# Substitutions in a nanobody designed against a copper amine oxidase-like N-terminal domain protein

The target is a copper amine oxidase-like N-terminal domain-containing protein from Aquificales, and the sequence used may represent a single domain of it.

Target sequence: MPIKEFGKILNWKLLLLSLFSATALQFYVAVKQKVPFQIEVPIEGIPKGYTVFPEKAIIFGKLSEKLYRQEVLNCFKATVKWEKGKRYLHVEVKVSIPSPFVEIEGVHPQAVQVRPTPF

The binder is a 126-residue nanobody (VHH).

Starting sequence: QVQLVESGGGPVEAGGSLRLSCAASGRTSSISSMAWFRQAPGKEREFLSVLLLEVNYTSIADSVKGRFTMSRDPAKITVYLQMNGLKPEDTAVYYCAADTNPSSPFESLGGGDADWGQGTQVTVSS

The site on the target comprises the strand from Val35 to Glu40, further strand residues Ile58, Phe60, Lys62, Leu63, Glu105 and His108, the loop residue Tyr68, and the helical residues Glu65, Val72 and Leu73. All structures and effects on binding described here are computed estimates, not measurements.

Numbering is sequential along each chain and follows no antibody scheme. Residues belong to the binder unless identified as the target's. Each mutant is built on and compared with the best design so far, called the incumbent.

## 1. Ser103Phe

If Ser103Phe is introduced into CDR3, binding is predicted to weaken. Ser103 rests against target Ile39 and hydrogen-bonds to the backbone of target Glu40, whereas the mutant has no reliably modelled binding mode. Phenylalanine lacks the hydroxyl and is probably too bulky to sit so near the strand. The starting design remains the incumbent.

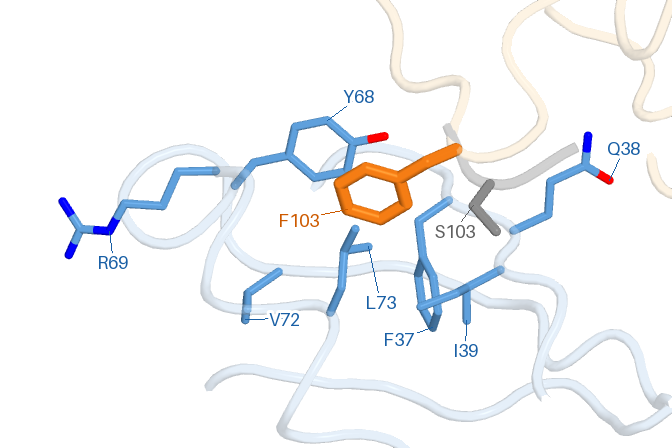
Ser103Phe beside target Gln38, Ile39 and Tyr68, with the old side chain in gray, the new one in orange and target residues in blue. In every panel, a dashed line is a polar contact in that particular model; some don't hold up in repeat predictions, and the text doesn't count them.

## 2. Tyr57Leu and Ser103Asn

Adding Tyr57Leu in CDR2 and Ser103Asn in CDR3 is expected to make binding much weaker. In the incumbent, Tyr57 lies against target Phe60 and Glu105, while Ser103 bonds to the target backbone. The mutant cannot be placed with confidence. Losing an aromatic ring and lengthening a short polar side chain could each contribute, but their effects cannot be separated. Neither is retained.

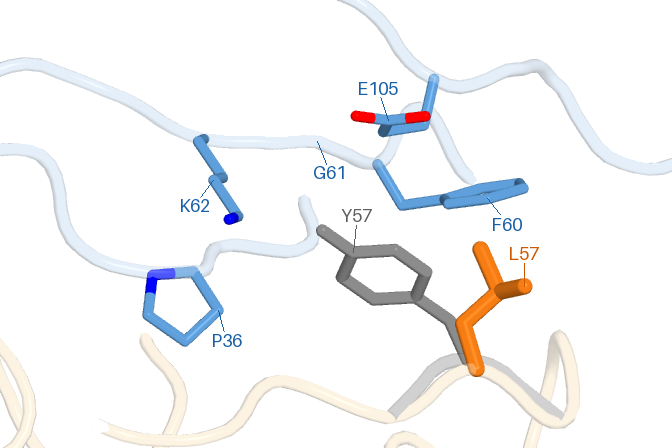
Tyr57Leu near target Phe60, Lys62 and Glu105, with the mutant superimposed on the incumbent's pose.

## 3. Val55Thr

The sequence containing Val55Thr is predicted to bind more loosely. Val55, in CDR2, nestles among target Ile58, Phe60 and His108, and with threonine the pose becomes uncertain. The two side chains are nearly the same shape, so the likely cost is placing a hydroxyl, instead of a methyl group, against a largely nonpolar patch. Valine stays.

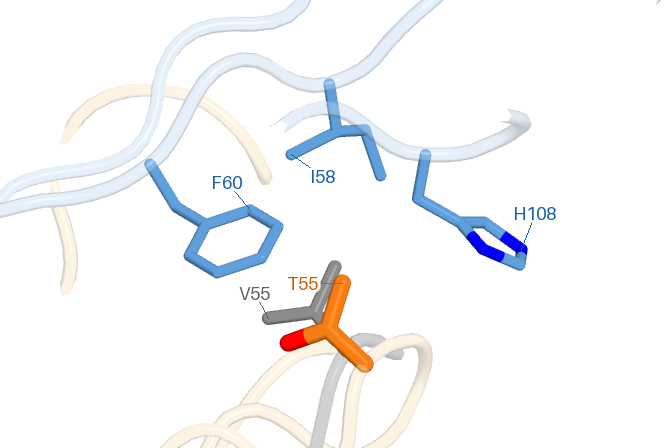
Val55Thr with target Ile58, Phe60 and His108.

## 4. Tyr57Arg

It seems that Tyr57Arg is unfavorable to predicted binding. The tyrosine contacts target Phe60 and Glu105, but no dependable arrangement emerges for the arginine mutant. Although arginine could in principle pair with the glutamate, a flexible, charged chain may be a poor replacement for a rigid ring against the phenylalanine. The incumbent is unchanged.

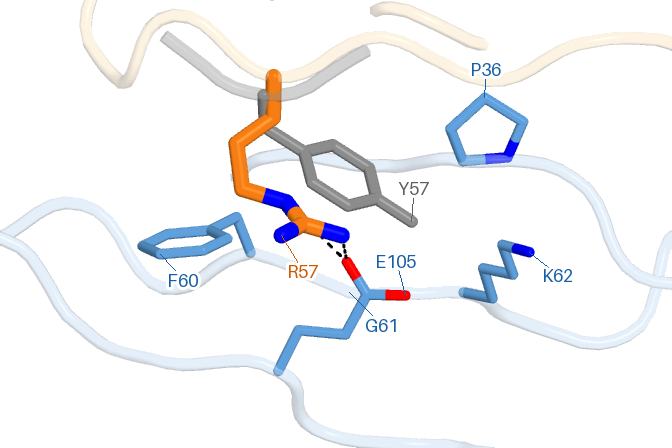
Tyr57Arg with target Phe60, Lys62 and Glu105.

## 5. Glu107Gly and Leu109Val

If Glu107Gly and Leu109Val are introduced together into CDR3, binding is expected to weaken. Position 107 exchanges a marginal contact with target Tyr68 for one with target Val35. Leu109 leans on target Pro36, but the shorter valine makes no persistent contact. Elsewhere, Pro102 gains a backbone hydrogen bond to target Gln38, and Val55 loses target Ile58. Reduced nonpolar packing may explain the result, though neither substitution can be singled out. The pair is discarded.

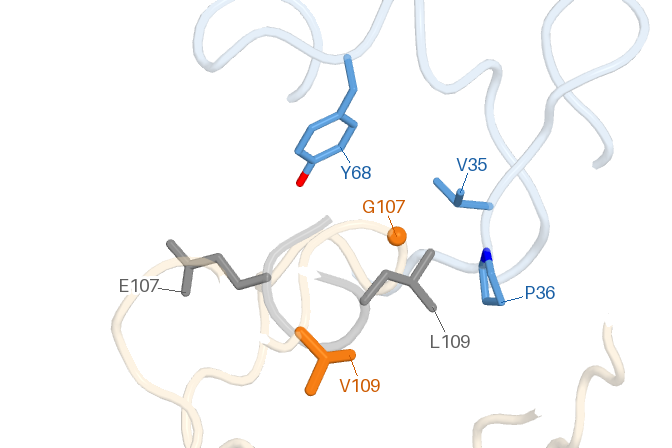
Glu107Gly and Leu109Val with target Val35, Pro36 and Tyr68.

## 6. Pro105Phe and Glu107Gly

Adding Pro105Phe and Glu107Gly to CDR3 should make predicted binding tighter. Pro105 contacts only target Tyr68, whereas phenylalanine also reaches target Phe37 and Leu63, a hydrophobic cluster well suited to an aromatic ring. Gly107 merely grazes target Val35 and Glu65. The neighboring Phe106 gains a main-chain hydrogen bond with target Pro36, suggesting that the loop settles more closely along the strand. This comparison alone cannot apportion the gain. The double mutant becomes the incumbent.

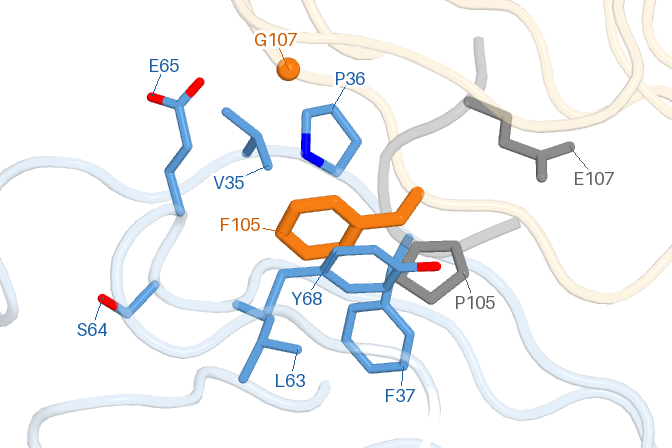
Pro105Phe and Glu107Gly with target Val35, Phe37, Leu63, Glu65 and Tyr68.

## 7. Phe105Pro

The sequence containing Phe105Pro, which restores proline while keeping Gly107, is modelled as binding more loosely. Packing against target Phe37, Leu63 and Tyr68 gives way to glancing contacts. Phe106 loses both its main-chain bond and its packing with target Pro36, and Ser32 loses a hydrogen bond to target Gln38. This reversion isolates a contribution from Phe105, which appears both to fill the cluster and to support nearby interactions. Phe105 is kept.

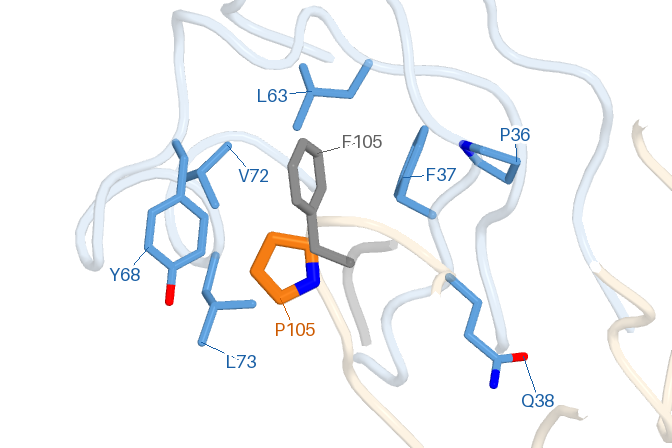
Phe105Pro with target Phe37, Leu63, Tyr68, Val72 and Leu73.

## 8. Ser104Val

It seems that Ser104Val, in CDR3, is of little consequence for predicted binding. Serine and valine make the same backbone-to-backbone hydrogen bond with target Gln38, and Pro102 adds a backbone bond to that residue without evident benefit. Position 104 probably tolerates the exchange because it binds chiefly through its main chain. With no clear gain, the incumbent keeps serine.

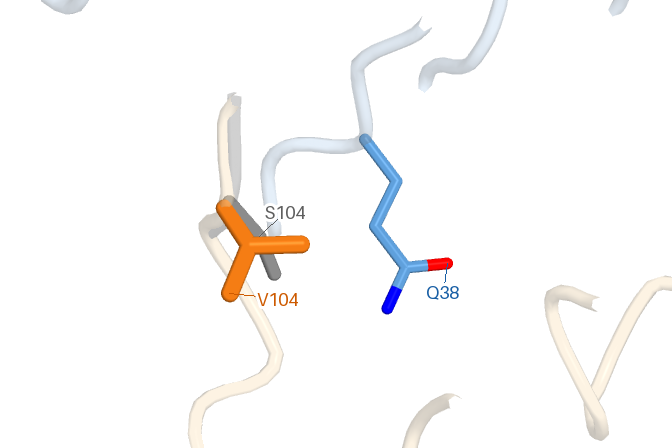
Ser104Val with target Gln38.

## 9. Tyr57Val

If Tyr57Val is introduced, binding is predicted to weaken. Valine still meets target Phe60 but no longer reaches target Glu105, and the nearby Val55 loses its contact with target Ile58. Together with the arginine mutant, this suggests that neither length nor hydrophobicity alone replaces the broad tyrosine ring. Tyr57 is retained.

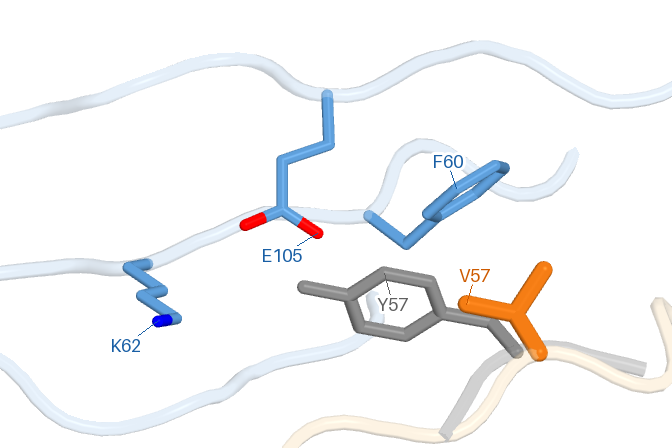
Tyr57Val with target Phe60, Lys62 and Glu105.

## 10. Ser32Ile

Adding Ser32Ile to CDR1 is expected to make binding weaker. Serine hydrogen-bonds to target Gln38, which the nonpolar isoleucine only brushes. Asn101 gains a backbone bond to target Gln38 and Phe106 gains packing with target Phe37 and Gln38, but Glu54 and Val55 both lose target Ile58. The new contacts apparently do not compensate for the missing hydrogen bond and the loosened CDR2. The mutant is set aside.

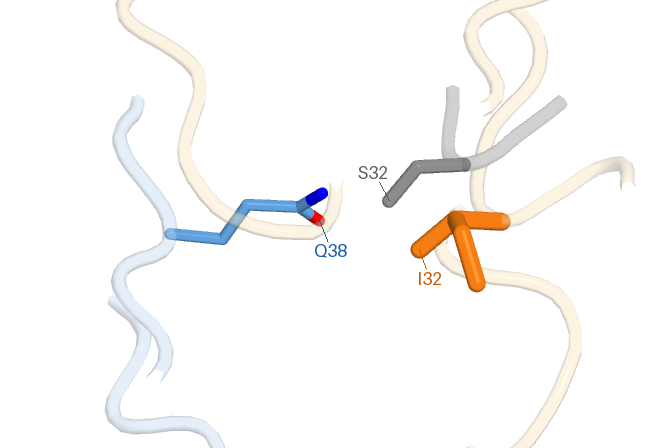
Ser32Ile with target Gln38.

## 11. Asn101Ser

The sequence containing Asn101Ser is predicted to bind about as tightly as the incumbent. Both side chains at this CDR3 position make only marginal contact with target Gln38, so exchanging one small polar group for another probably matters little. Phe105 picks up a contact with target Val72, without an appreciable effect. The substitution is not carried forward.

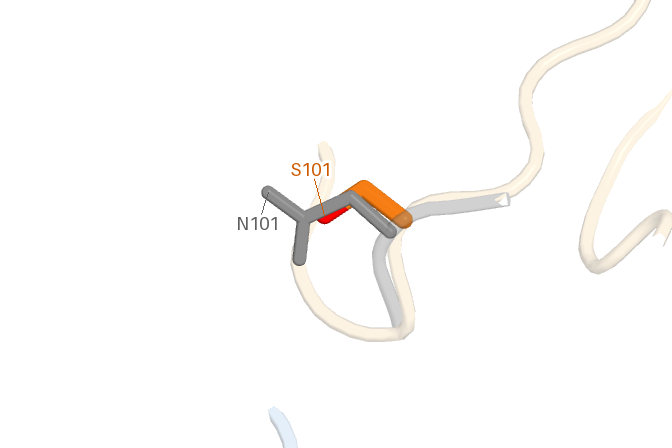
Asn101Ser, with no target residue near enough to be drawn.

## 12. Ser103Gly

It seems that Ser103Gly is strongly unfavorable to predicted binding. Glycine removes the side chain that touches target Ile39 and bonds to the backbone of target Glu40, and the complex is no longer modelled with confidence. Extra loop flexibility may add to the cost. Since both enlarging and removing the side chain are disfavored, the position appears to need serine's combination of small size and a hydroxyl. Ser103 stays.

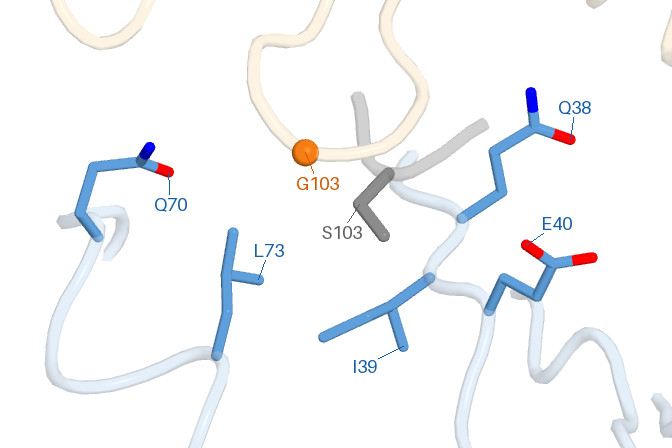
Ser103Gly with target Gln38, Ile39 and Glu40.

## 13. Val50Ile

If Val50Ile is introduced into CDR2, binding is expected to weaken. Either side chain rests on target Pro36, but with isoleucine, Phe106 loses its own packing against that proline. The extra carbon may crowd a surface shared by several binder residues, although the contacts offer only a partial explanation. The incumbent keeps valine.

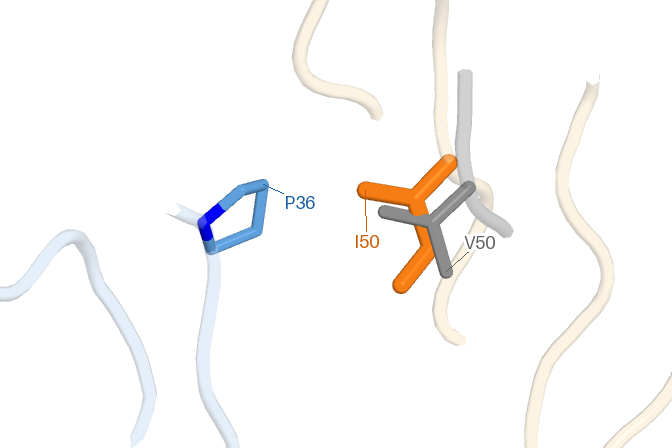
Val50Ile with target Pro36.

## 14. Glu54Lys

Adding Glu54Lys to CDR2 is predicted to make binding tighter. Glutamate and lysine both lie against target Ile58, and no new interaction appears, so the contacts do not explain the gain. A positive charge might better suit a site that includes acidic residues such as target Glu40, but no salt bridge is seen. This mutant becomes the incumbent.

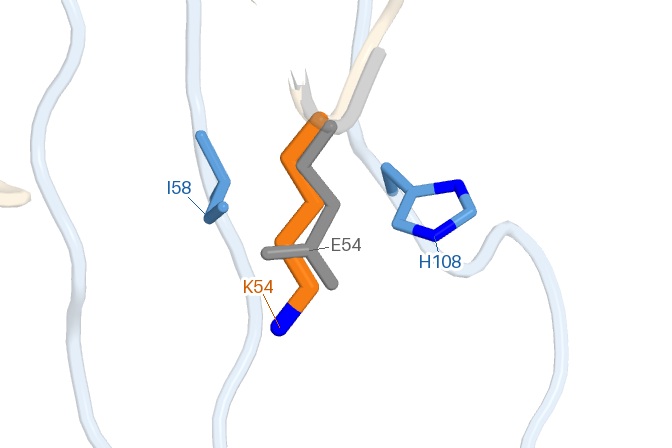
Glu54Lys with target Ile58 and His108.

## 15. Leu109Gly

The sequence containing Leu109Gly is modelled as binding with essentially unchanged strength. Leu109 packs against target Pro36 in the starting design, but in the present incumbent it only skims target Glu65. Glycine makes no lasting contact, so little is presumably lost. The importance of a position can thus depend on the rest of its loop. The incumbent stands, with leucine in place.

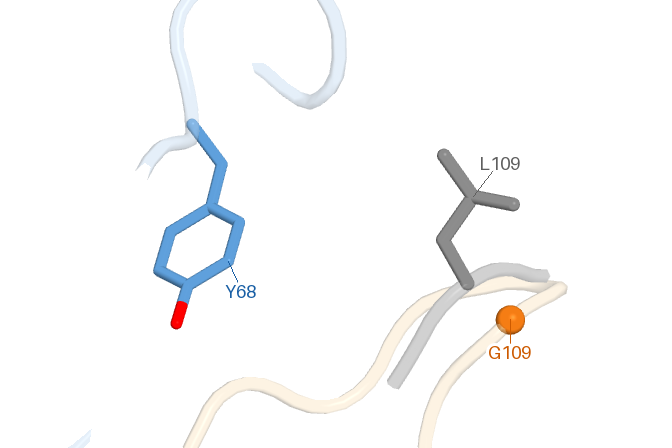
Leu109Gly with target Tyr68.

## 16. Tyr57Ile and Pro102Tyr

It seems that Tyr57Ile in CDR2 and Pro102Tyr in CDR3 are together strongly unfavorable to predicted binding. The incumbent sets Tyr57 against target Phe60 and Glu105, and Pro102 against target Glu40, while the mutant has no trustworthy pose. Isoleucine again removes the ring at position 57, and replacing proline may disturb the loop just before Ser103. The share due to each is unresolved, and both are dropped.

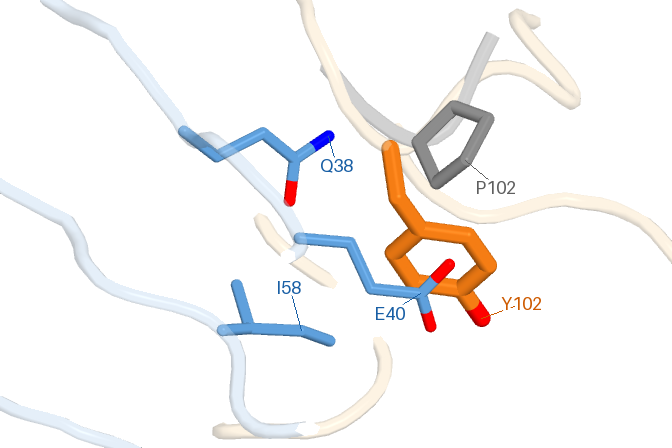
Pro102Tyr with target Gln38, Glu40 and Ile58.

## 17. Leu52Phe

If Leu52Phe is introduced into CDR2, binding is predicted to improve. Leucine contacts target Gln38 and Phe60, whereas phenylalanine gives up the latter and extends along target Pro36, Phe37 and Gln38. The flat ring probably covers this stretch of strand more fully, enough to outweigh the accompanying loss of packing between Phe106 and target Pro36. The mutant becomes the incumbent.

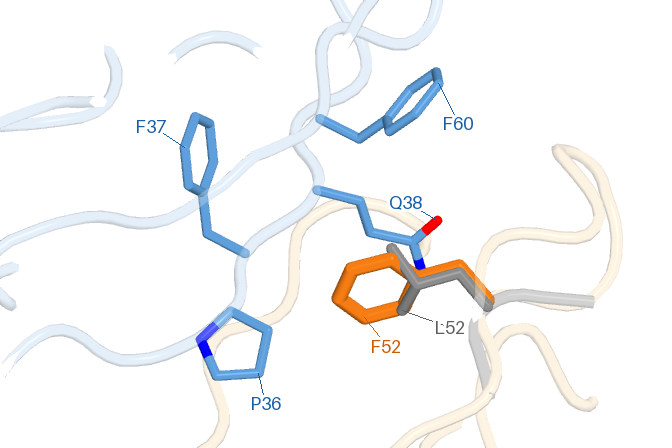
Leu52Phe with target Pro36, Phe37, Gln38 and Phe60.

## Final design and requirements of the site

The best design carries Leu52Phe, Glu54Lys, Pro105Phe and Glu107Gly. It is predicted to bind far better than the starting nanobody, and its interface is modelled with confidence.

Final sequence: QVQLVESGGGPVEAGGSLRLSCAASGRTSSISSMAWFRQAPGKEREFLSVLFLKVNYTSIADSVKGRFTMSRDPAKITVYLQMNGLKPEDTAVYYCAADTNPSSFFGSLGGGDADWGQGTQVTVSS

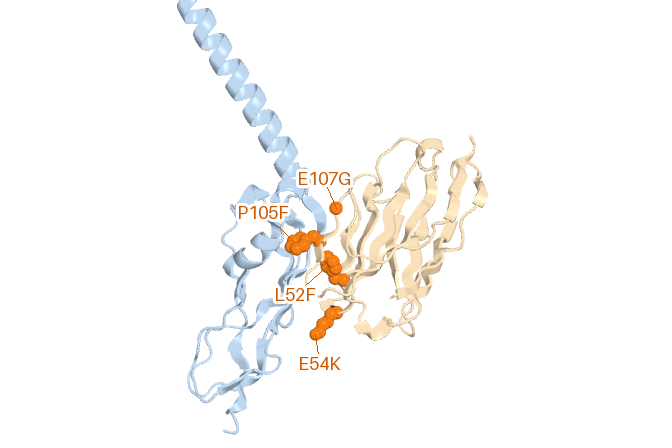
The final complex, with the target in pale blue, the binder in pale orange and side chains that differ from the start as orange spheres.

The predictions favor a binder whose CDR3 runs along the target strand from Pro36 to Glu40. Ser104 and Phe106 make main-chain hydrogen bonds with target Gln38 and Pro36, respectively, while small hydroxyl-bearing side chains secure the target Glu40 backbone (Ser103) and target Gln38 (Ser32). Pro102 rests on target Glu40, and Ser108 hydrogen-bonds to target Glu65, though neither is tested alone.

Around these bonds, the models prefer aromatic rings at three positions: Phe105 among target Phe37, Leu63, Tyr68, Val72 and Leu73, Phe52 along the strand, and Tyr57 across target Phe60 and Glu105. Compact nonpolar valines suit position 55, against target Ile58, Phe60 and His108, and position 50, which shares target Pro36 with Phe47, Phe52 and Ser59. Lysine is favored over glutamate at position 54 for reasons that remain unclear, and the separate value of Gly107 is unknown.

Positions 101, 104 and 109 tolerate Asn101Ser, Ser104Val and Leu109Gly, although the last follows remodelling of CDR3. The predictions argue against removing the ring at 57 or 105, adding polarity at 55, enlarging Val50, making position 32 bulky and nonpolar, and either enlarging or removing the side chain of Ser103.